# Editing a helical minibinder against a BACK domain-containing protein

A phenylalanine projects from a helix in the middle of this binding site, among mostly nonpolar neighbours and a few outlying charges. It belongs to the target, a BACK domain-containing protein from Ciona savignyi. Nothing here is measured: every structure and outcome is a computed prediction.

Target sequence: MLQIKYVKDYCVGFLKDTLEVGNCLIVRAFAQMYNISELVTHCDNFFLDNFELVLNGPDFKELNPDETEALIRMAKTSDSSSEEMIFRSIMNWVKHDLENRQQFFKRFFQLIDIKKLPTSFLKVIKKTEWTWM

Starting binder, 72 residues: MSISEKIEKYLEELEKAIENGDIEKIKELMKYYDYWLFKLVEIVKKTRKKRYIKILQGLLAALEKAAEILSS

A model of the two together, with the target as the first chain:
Amino acid sequence: MLQIKYVKDYCVGFLKDTLEVGNCLIVRAFAQMYNISELVTHCDNFFLDNFELVLNGPDFKELNPDETEALIRMAKTSDSSSEEMIFRSIMNWVKHDLENRQQFFKRFFQLIDIKKLPTSFLKVIKKTEWTWM
Amino acid sequence: MSISEKIEKYLEELEKAIENGDIEKIKELMKYYDYWLFKLVEIVKKTRKKRYIKILQGLLAALEKAAEILSS
Repeated sequence: MLQIKYVKDYCVGFLKDTLEVGNCLIVRAFAQMYNISELVTHCDNFFLDNFELVLNGPDFKELNPDETEALIRMAKTSDSSSEEMIFRSIMNWVKHDLENRQQFFKRFFQLIDIKKLPTSFLKVIKKTEWTWM
Repeated sequence: MSISEKIEKYLEELEKAIENGDIEKIKELMKYYDYWLFKLVEIVKKTRKKRYIKILQGLLAALEKAAEILSS
């Protein structure tokens, strides 16, 4: 008889060792699907050490709004996070499917500390992105 | 046919059997599920590629469905 618990436990062991920037989010989704909190925690720690590379990757753009918010909030807990990088990540996520995602920009913008953004950066964004913001 | 192609073929056959409700085929395929699962795990560990992790997710989902069908 197949015992799903045994298979899940076996997978936890080797998936921890296989984590890379390019597979982090898929392994995390796997862990969430099977309620493997230890593996989710491990993926989150890996994400905190590598969040700029993960947020700039293609898999980030495929996340739903709740998953995206969770990762943005997690990235902001890092002492090494850049508010400009986080804002760019939000814009990139929204623009990946602007028709369906534009409504979430206001929600995610509330996560941004506007005082940490350079004035020159804000001027460029206002000129290039104002039509959809 | 490479080992990875054989694994994908096994998964396709299992998914078809599940979709068709073919209980006898499911029973046949489930006799050796651990062989294919273990081979796929070896590929994931060696390559670390998300393609094979996605196949692993699909295989585990199919195995769970098959086990549920066979236990009812």

The binder faces the site with its second and third helices, and its V41, V44, K45 and L56 gather around that phenylalanine, target F14. Each trial edits the current lead, the best binder so far, and is judged against it.

## Trial 1: I53S and A67Y

Both edits fall on binder helix 3, where I53 rests against target N23 and I26, and A67 against target L2. Swapped into the starting design, the pair is predicted to impair binding. The variant has no reliable pose and is dropped. Lost nonpolar contact or crowding by tyrosine could be responsible.

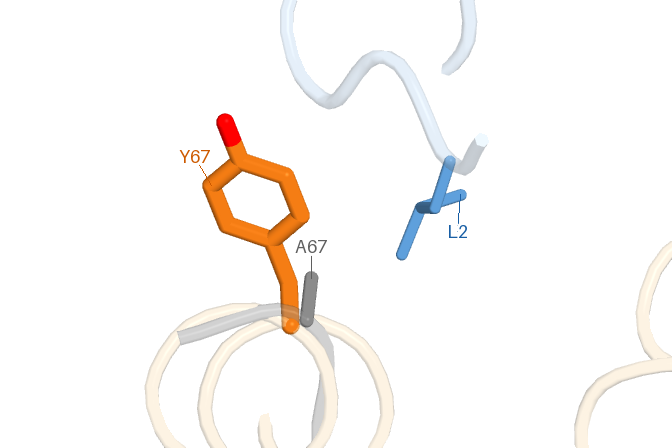
A67Y near target L2, with the variant laid onto the earlier pose, the old side chain gray, the new one orange and the target blue. Only one of the repeated predictions is pictured each time, with dashes for its possible hydrogen bonds; the text goes by what most predictions agree on, which may be fewer bonds.

## Trial 2: L56F

Binder L56, on helix 3, touches target F14. The status of L56F is a large improvement in predicted affinity over the current lead. The ring keeps F14 and reaches target C11 and L15, while neighbouring contacts rearrange. It probably fills a nonpolar hollow that leucine leaves partly empty. L56F is carried forward.

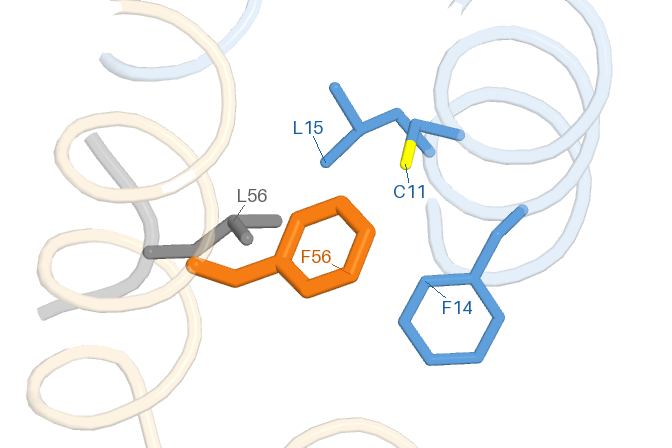
L56F with target C11, F14 and L15.

## Trial 3: L37M and E64D

In the current lead, L37 on helix 2 meets target C11, and E64 on helix 3 forms a salt bridge with target K8. Here the two edits raise predicted binding. M37 adds target Y10, D64 keeps the bridge, and binder L63 settles against target I4, V7 and K8. Flexible methionine and a shorter acid may allow closer seating, though their contributions cannot be separated. Both are kept.

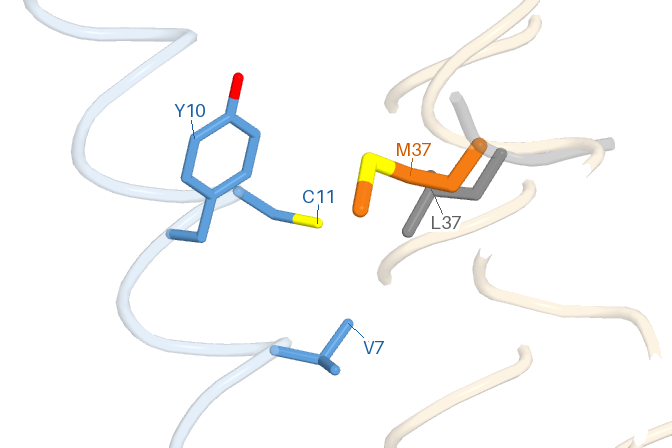
L37M with target V7, Y10 and C11.

## Trial 4: D34E

Binder D34, on helix 2, only grazes target V7. If D34E goes ahead, the current lead is expected to be roughly matched as a binder. The longer glutamate makes fuller contact with V7, but an acid probably gains little from a nonpolar neighbour. D34 stays.

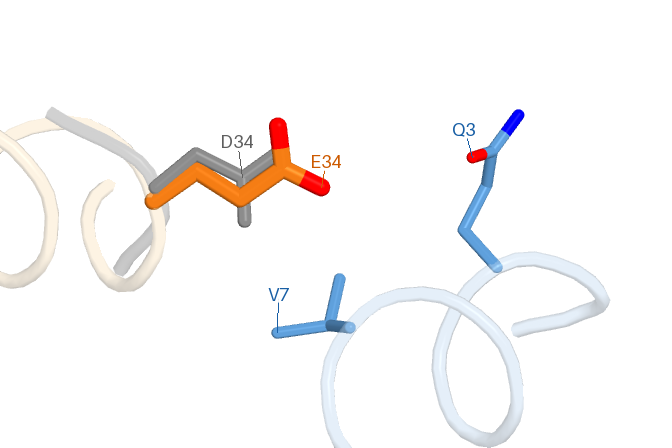
D34E with target Q3 and V7.

## Trial 5: L60Y

Binder L60, on helix 3, sits among target K8, C11 and F30. Swapped into the current lead, L60Y severely impairs predicted binding. No dependable pose emerges. A space suited to leucine may be too tight for a rigid ring and offer its hydroxyl no partner. L60 stays.

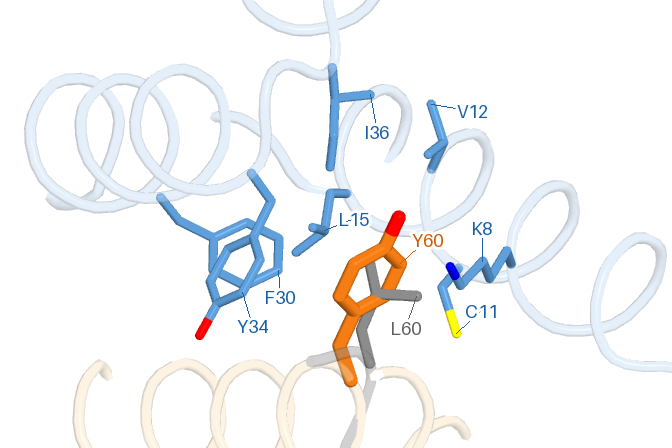
L60Y amid target K8, C11, V12, L15, F30, Y34 and I36.

## Trial 6: Q57R

Binder Q57, on helix 3, lies against target L15 and F30. With Q57R, predicted affinity is greatly diminished versus the current lead. The variant cannot be placed with confidence, plausibly because arginine brings bulk and a charge to a nonpolar patch. The edit is dropped.

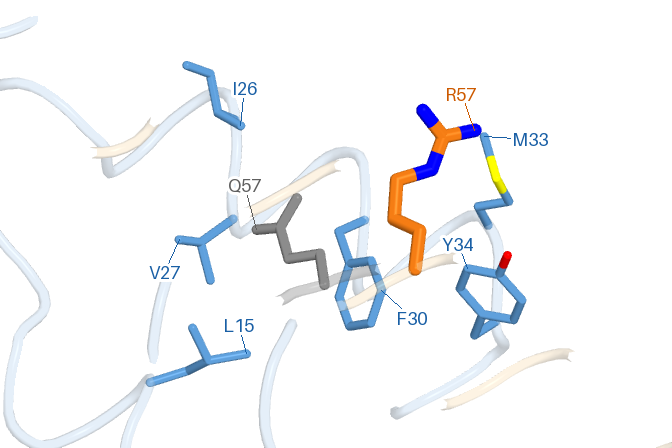
Q57R near target L15, I26, V27, F30, M33 and Y34.

## Trial 7: F56N

Binder F56 contacts target C11, F14 and L15 from helix 3. Here F56N sharply lowers computed binding, and the pose becomes uncertain. Small, polar asparagine presumably leaves the hollow unfilled, consistent with phenylalanine's advantage over leucine. F56 stays.

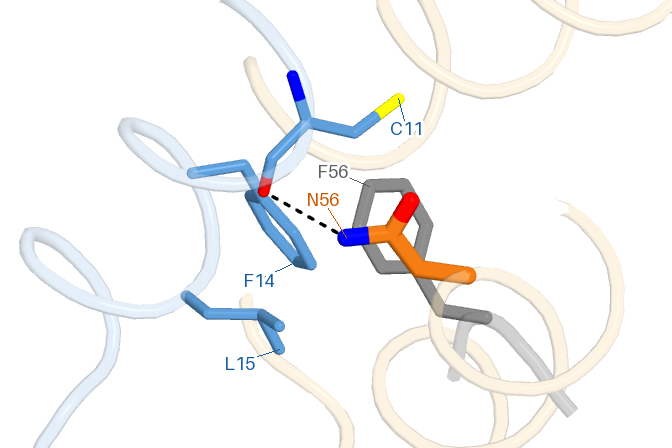
F56N with target C11, F14 and L15.

## Trial 8: V41I and A67V

Binder V41 on helix 2 touches target F14, and A67 on helix 3 touches target I4. If these edits go ahead, the current lead is predicted to be much the better binder. Both positions keep their partners and I41 adds target Y10, but binder M37 loses Y10 and binder Y33 loses target V7. Extra bulk at either position may prop the surfaces apart. Neither edit is kept.

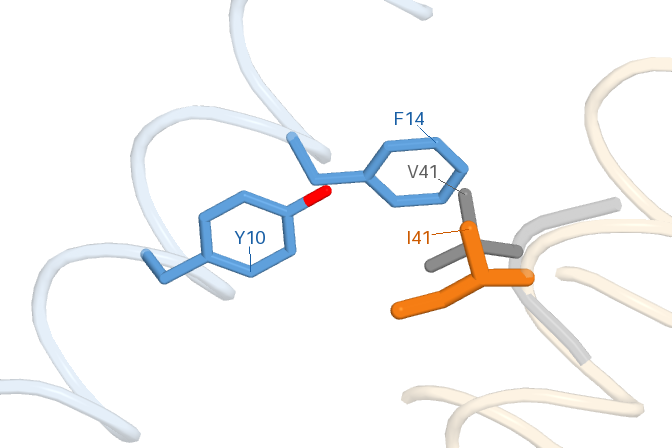
V41I with target Y10 and F14.

## Trial 9: V44S

Binder V44, late in helix 2, also leans on target F14. Introduced into the current lead, V44S greatly weakens modelled binding. No reliable pose is found. Serine probably removes nonpolar cover from the target's ring, and it also tends to be a poor helix former. V44 stays.

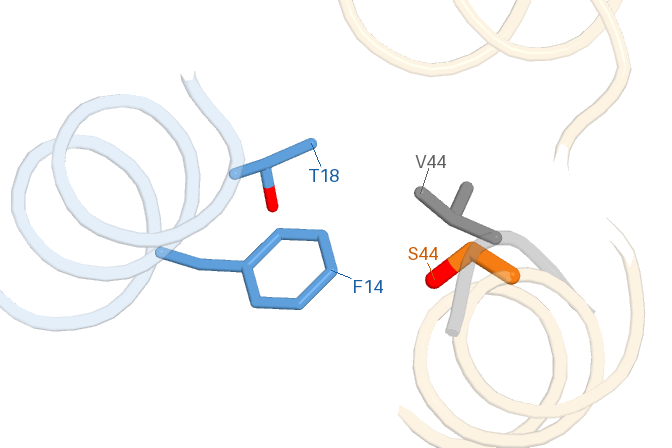
V44S near target F14 and T18, with the variant laid onto the earlier pose.

## Trial 10: D64E

Binder D64, on helix 3, lies against target K8 and pairs with its charge. The status of D64E, a return to the starting residue, is a steep fall in predicted affinity. The variant has no trustworthy pose. The shorter acid may fit better in this particular lead, but glutamate makes the same bridge in an earlier one, so the contacts do not explain the size of the loss. D64 stays.

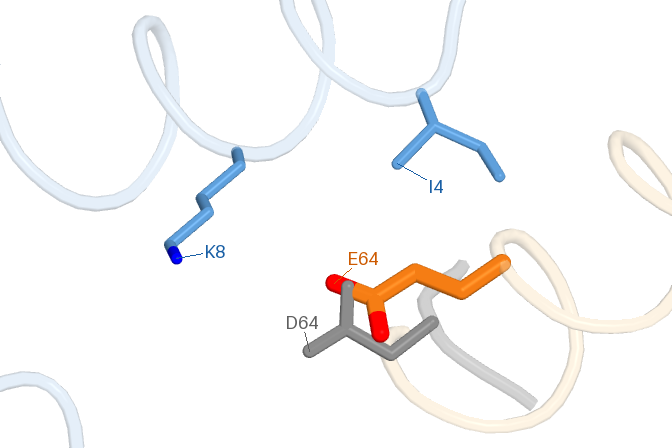
D64E with target I4 and K8.

## Trial 11: V41A

Binder V41 borders target F14 from helix 2. Here V41A keeps predicted binding about steady. Alanine still reaches F14, which suggests that valine's extra methyl groups add little. The current lead keeps V41.

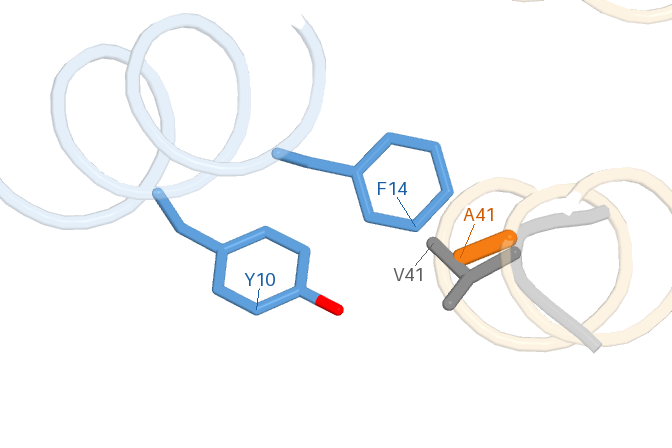
V41A with target Y10 and F14.

## Trial 12: Q57M

Binder Q57 holds a polar side chain against target L15 and F30. If Q57M goes ahead, the current lead is expected to be outperformed as a binder. Methionine keeps both contacts and adds target I26 and V27. Similar in length to glutamine but nonpolar, it likely suits this patch better than an amide or arginine's charge. Q57M is carried forward.

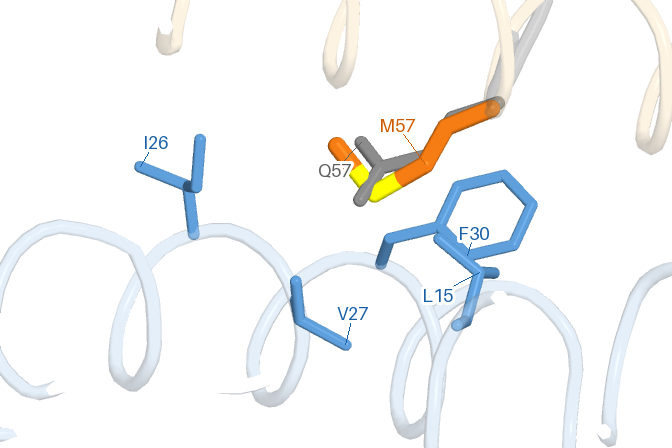
Q57M with target L15, I26, V27 and F30.

## Trial 13: Y33I

Binder Y33, on helix 2, covers target V7. Swapped into the current lead, Y33I impairs predicted binding. Isoleucine finds no lasting partner, probably for lack of reach. Binder D34 also loses its contact with target M1 and its hydrogen bond to the target L2 backbone, and binder D64 no longer nestles against target K8. Y33 stays.

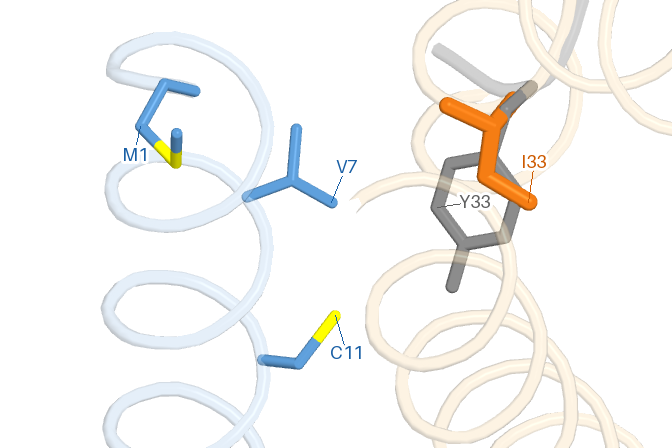
Y33I near target M1, V7 and C11.

## Trial 14: V44I and D64E

Binder V44 touches target F14, while binder D64 bridges to target K8. With both edits, predicted affinity is roughly retained from the current lead. I44 keeps F14, and E64 keeps the bridge and adds target I4, while binder M30 and D34 let go of the start of the target chain. Glutamate's earlier penalty does not show, perhaps offset by I44 or by the M57 now present. Neither edit is adopted.

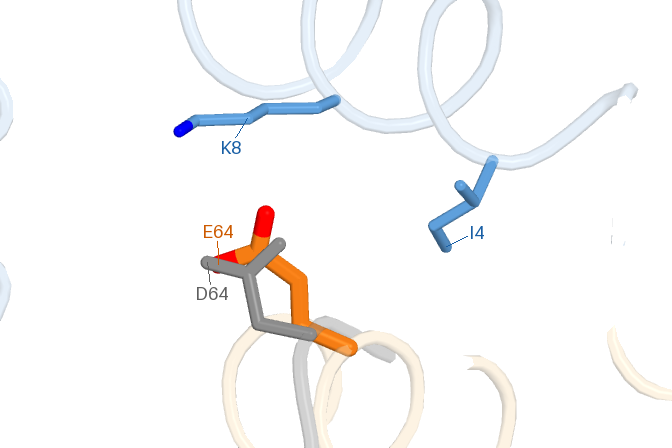
D64E beside target I4 and K8.

## Trial 15: Y33N and F56K

Binder Y33 meets target V7, and binder F56 meets target C11, F14 and L15. Here the edits greatly lower predicted binding. N33 has no stable contact, K56 misses L15, and the pose shifts, bringing binder M30 and M37 onto target I4. A charge in the nonpolar hollow is a likely cost, although separate edits at both positions have also done harm. Both are dropped.

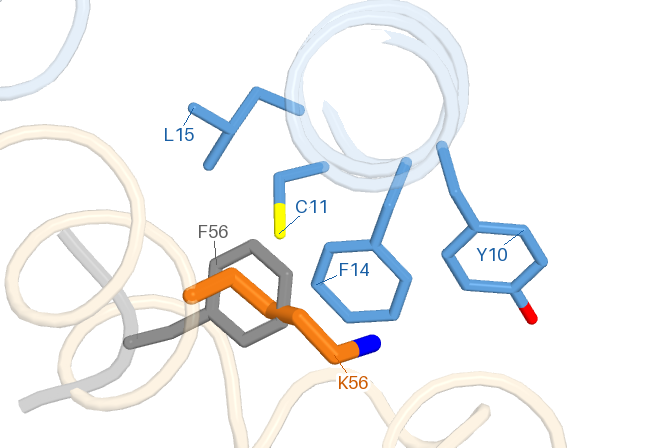
F56K with target Y10, C11, F14 and L15.

## Trial 16: R48Y and K54F

Binder R48, in the loop between the contacting helices, forms a salt bridge with target E20, and K54 on helix 3 touches target I26. If the pair goes ahead, the current lead is expected to be the better binder by far. F54 keeps I26, but Y48 only brushes E20, and contacts with target M1 and L2 lapse. The missing charge pair is a plausible cause, though it is not tested alone. Neither edit is kept.

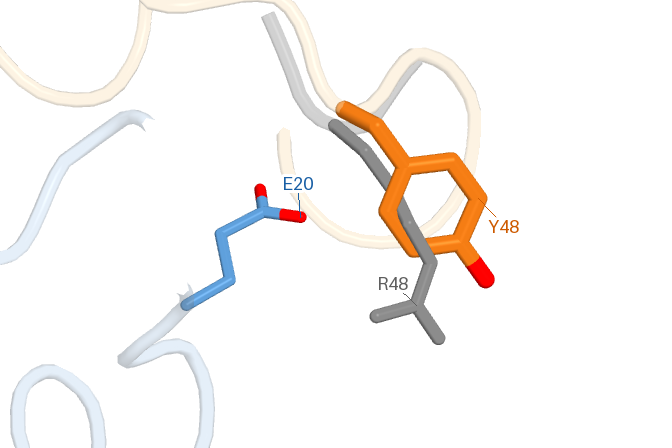
R48Y with target E20.

## Trial 17: F38Y

Binder F38, on helix 2, rests on target Y10. Swapped into the current lead, F38Y leaves predicted binding essentially unaltered. The ring still meets Y10, and the added hydroxyl may simply face water. F38 stays.

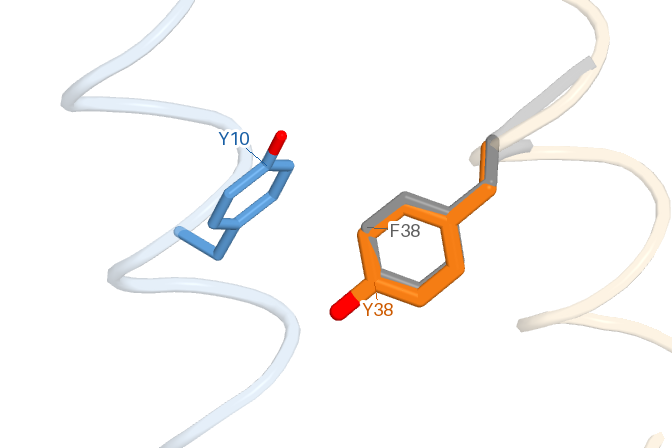
F38Y with target Y10.

## Trial 18: M37F

Binder M37, on helix 2, lies along target Y10 and C11. The status of M37F is much diminished predicted affinity versus the current lead. The ring keeps both partners and adds target V7, and binder Y33 gains target I4, while contacts with target M1 and L2 disappear. Those also disappear in trial 14 without a net penalty, so contacts alone explain little. A rigid ring may fit less well than a flexible chain. M37 stays.

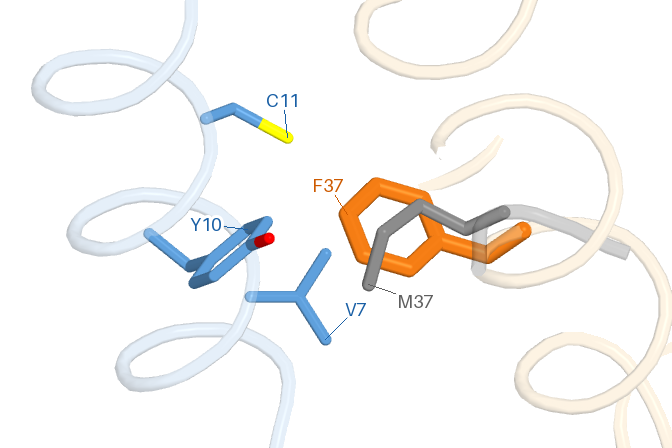
M37F with target V7, Y10 and C11.

## Trial 19: K45Y and L63W

Binder K45 on helix 2 flanks target F14, and L63 on helix 3 fits against target I4, V7 and K8. Here the pair lowers modelled binding by a wide margin. Y45 adds target T18, W63 trades K8 for target Q3, and helix 2 loses contacts with target M1 and V7. Tryptophan may be too large for this spot, but the tyrosine could share the blame. Both edits are dropped.

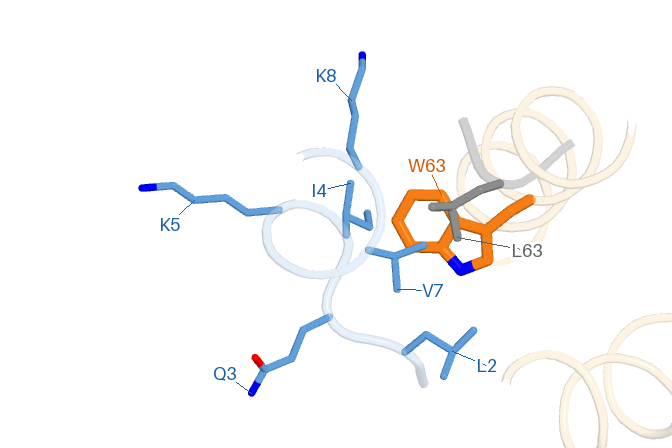
L63W near target L2, Q3, I4, K5, V7 and K8.

## The final design: L37M, L56F, Q57M and E64D

The best design overall comes from trial 12. It is predicted to bind far better than the start, and its interface is modelled with confidence.

Final sequence: MSISEKIEKYLEELEKAIENGDIEKIKELMKYYDYWMFKLVEIVKKTRKKRYIKIFMGLLAALDKAAEILSS

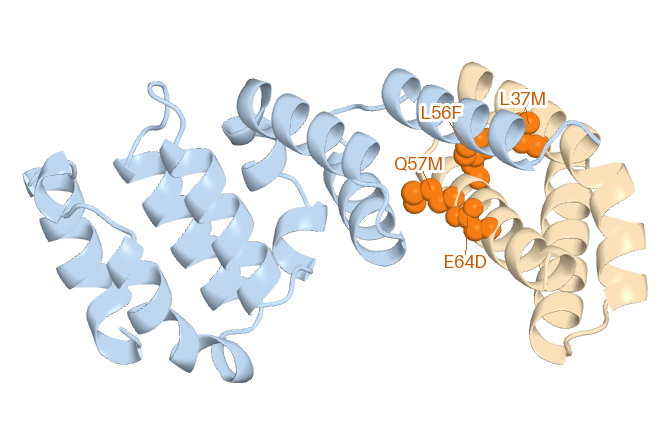
The whole final complex, with the target pale blue, the binder pale orange and side chains that differ from the start as orange spheres.

## What this target wants from a binder

The predictions favor a closely fitted nonpolar core on binder helix 3. Phenylalanine at 56, against target C11, F14 and L15, gives the largest gain. Methionine at 57 covers target L15, I26, V27 and F30, and leucine at 60 suits the adjoining space far better than tyrosine. Polar or charged side chains are best kept out of this core.

On binder helix 2, they favor a nonpolar residue at 44 beside target F14, tyrosine's reach at 33, and flexible methionine over phenylalanine at 37. There is some freedom nearby, since glutamate at 34, tyrosine at 38 and alanine at 41 each make little difference.

At the edges, the favored design pairs binder R48 with target E20, binder K50 with target D59, and binder D64 with target K8. The K50 pair is untested, and aspartate is the safer acid at 64 because glutamate's effect appears to depend on the surrounding sequence. Added bulk at binder 63 and 67 calls for caution, although that evidence comes only from paired edits. Across the site, the predictions favor side chains that match the space and its polarity, and a larger residue that merely touches more of the target can fare much worse.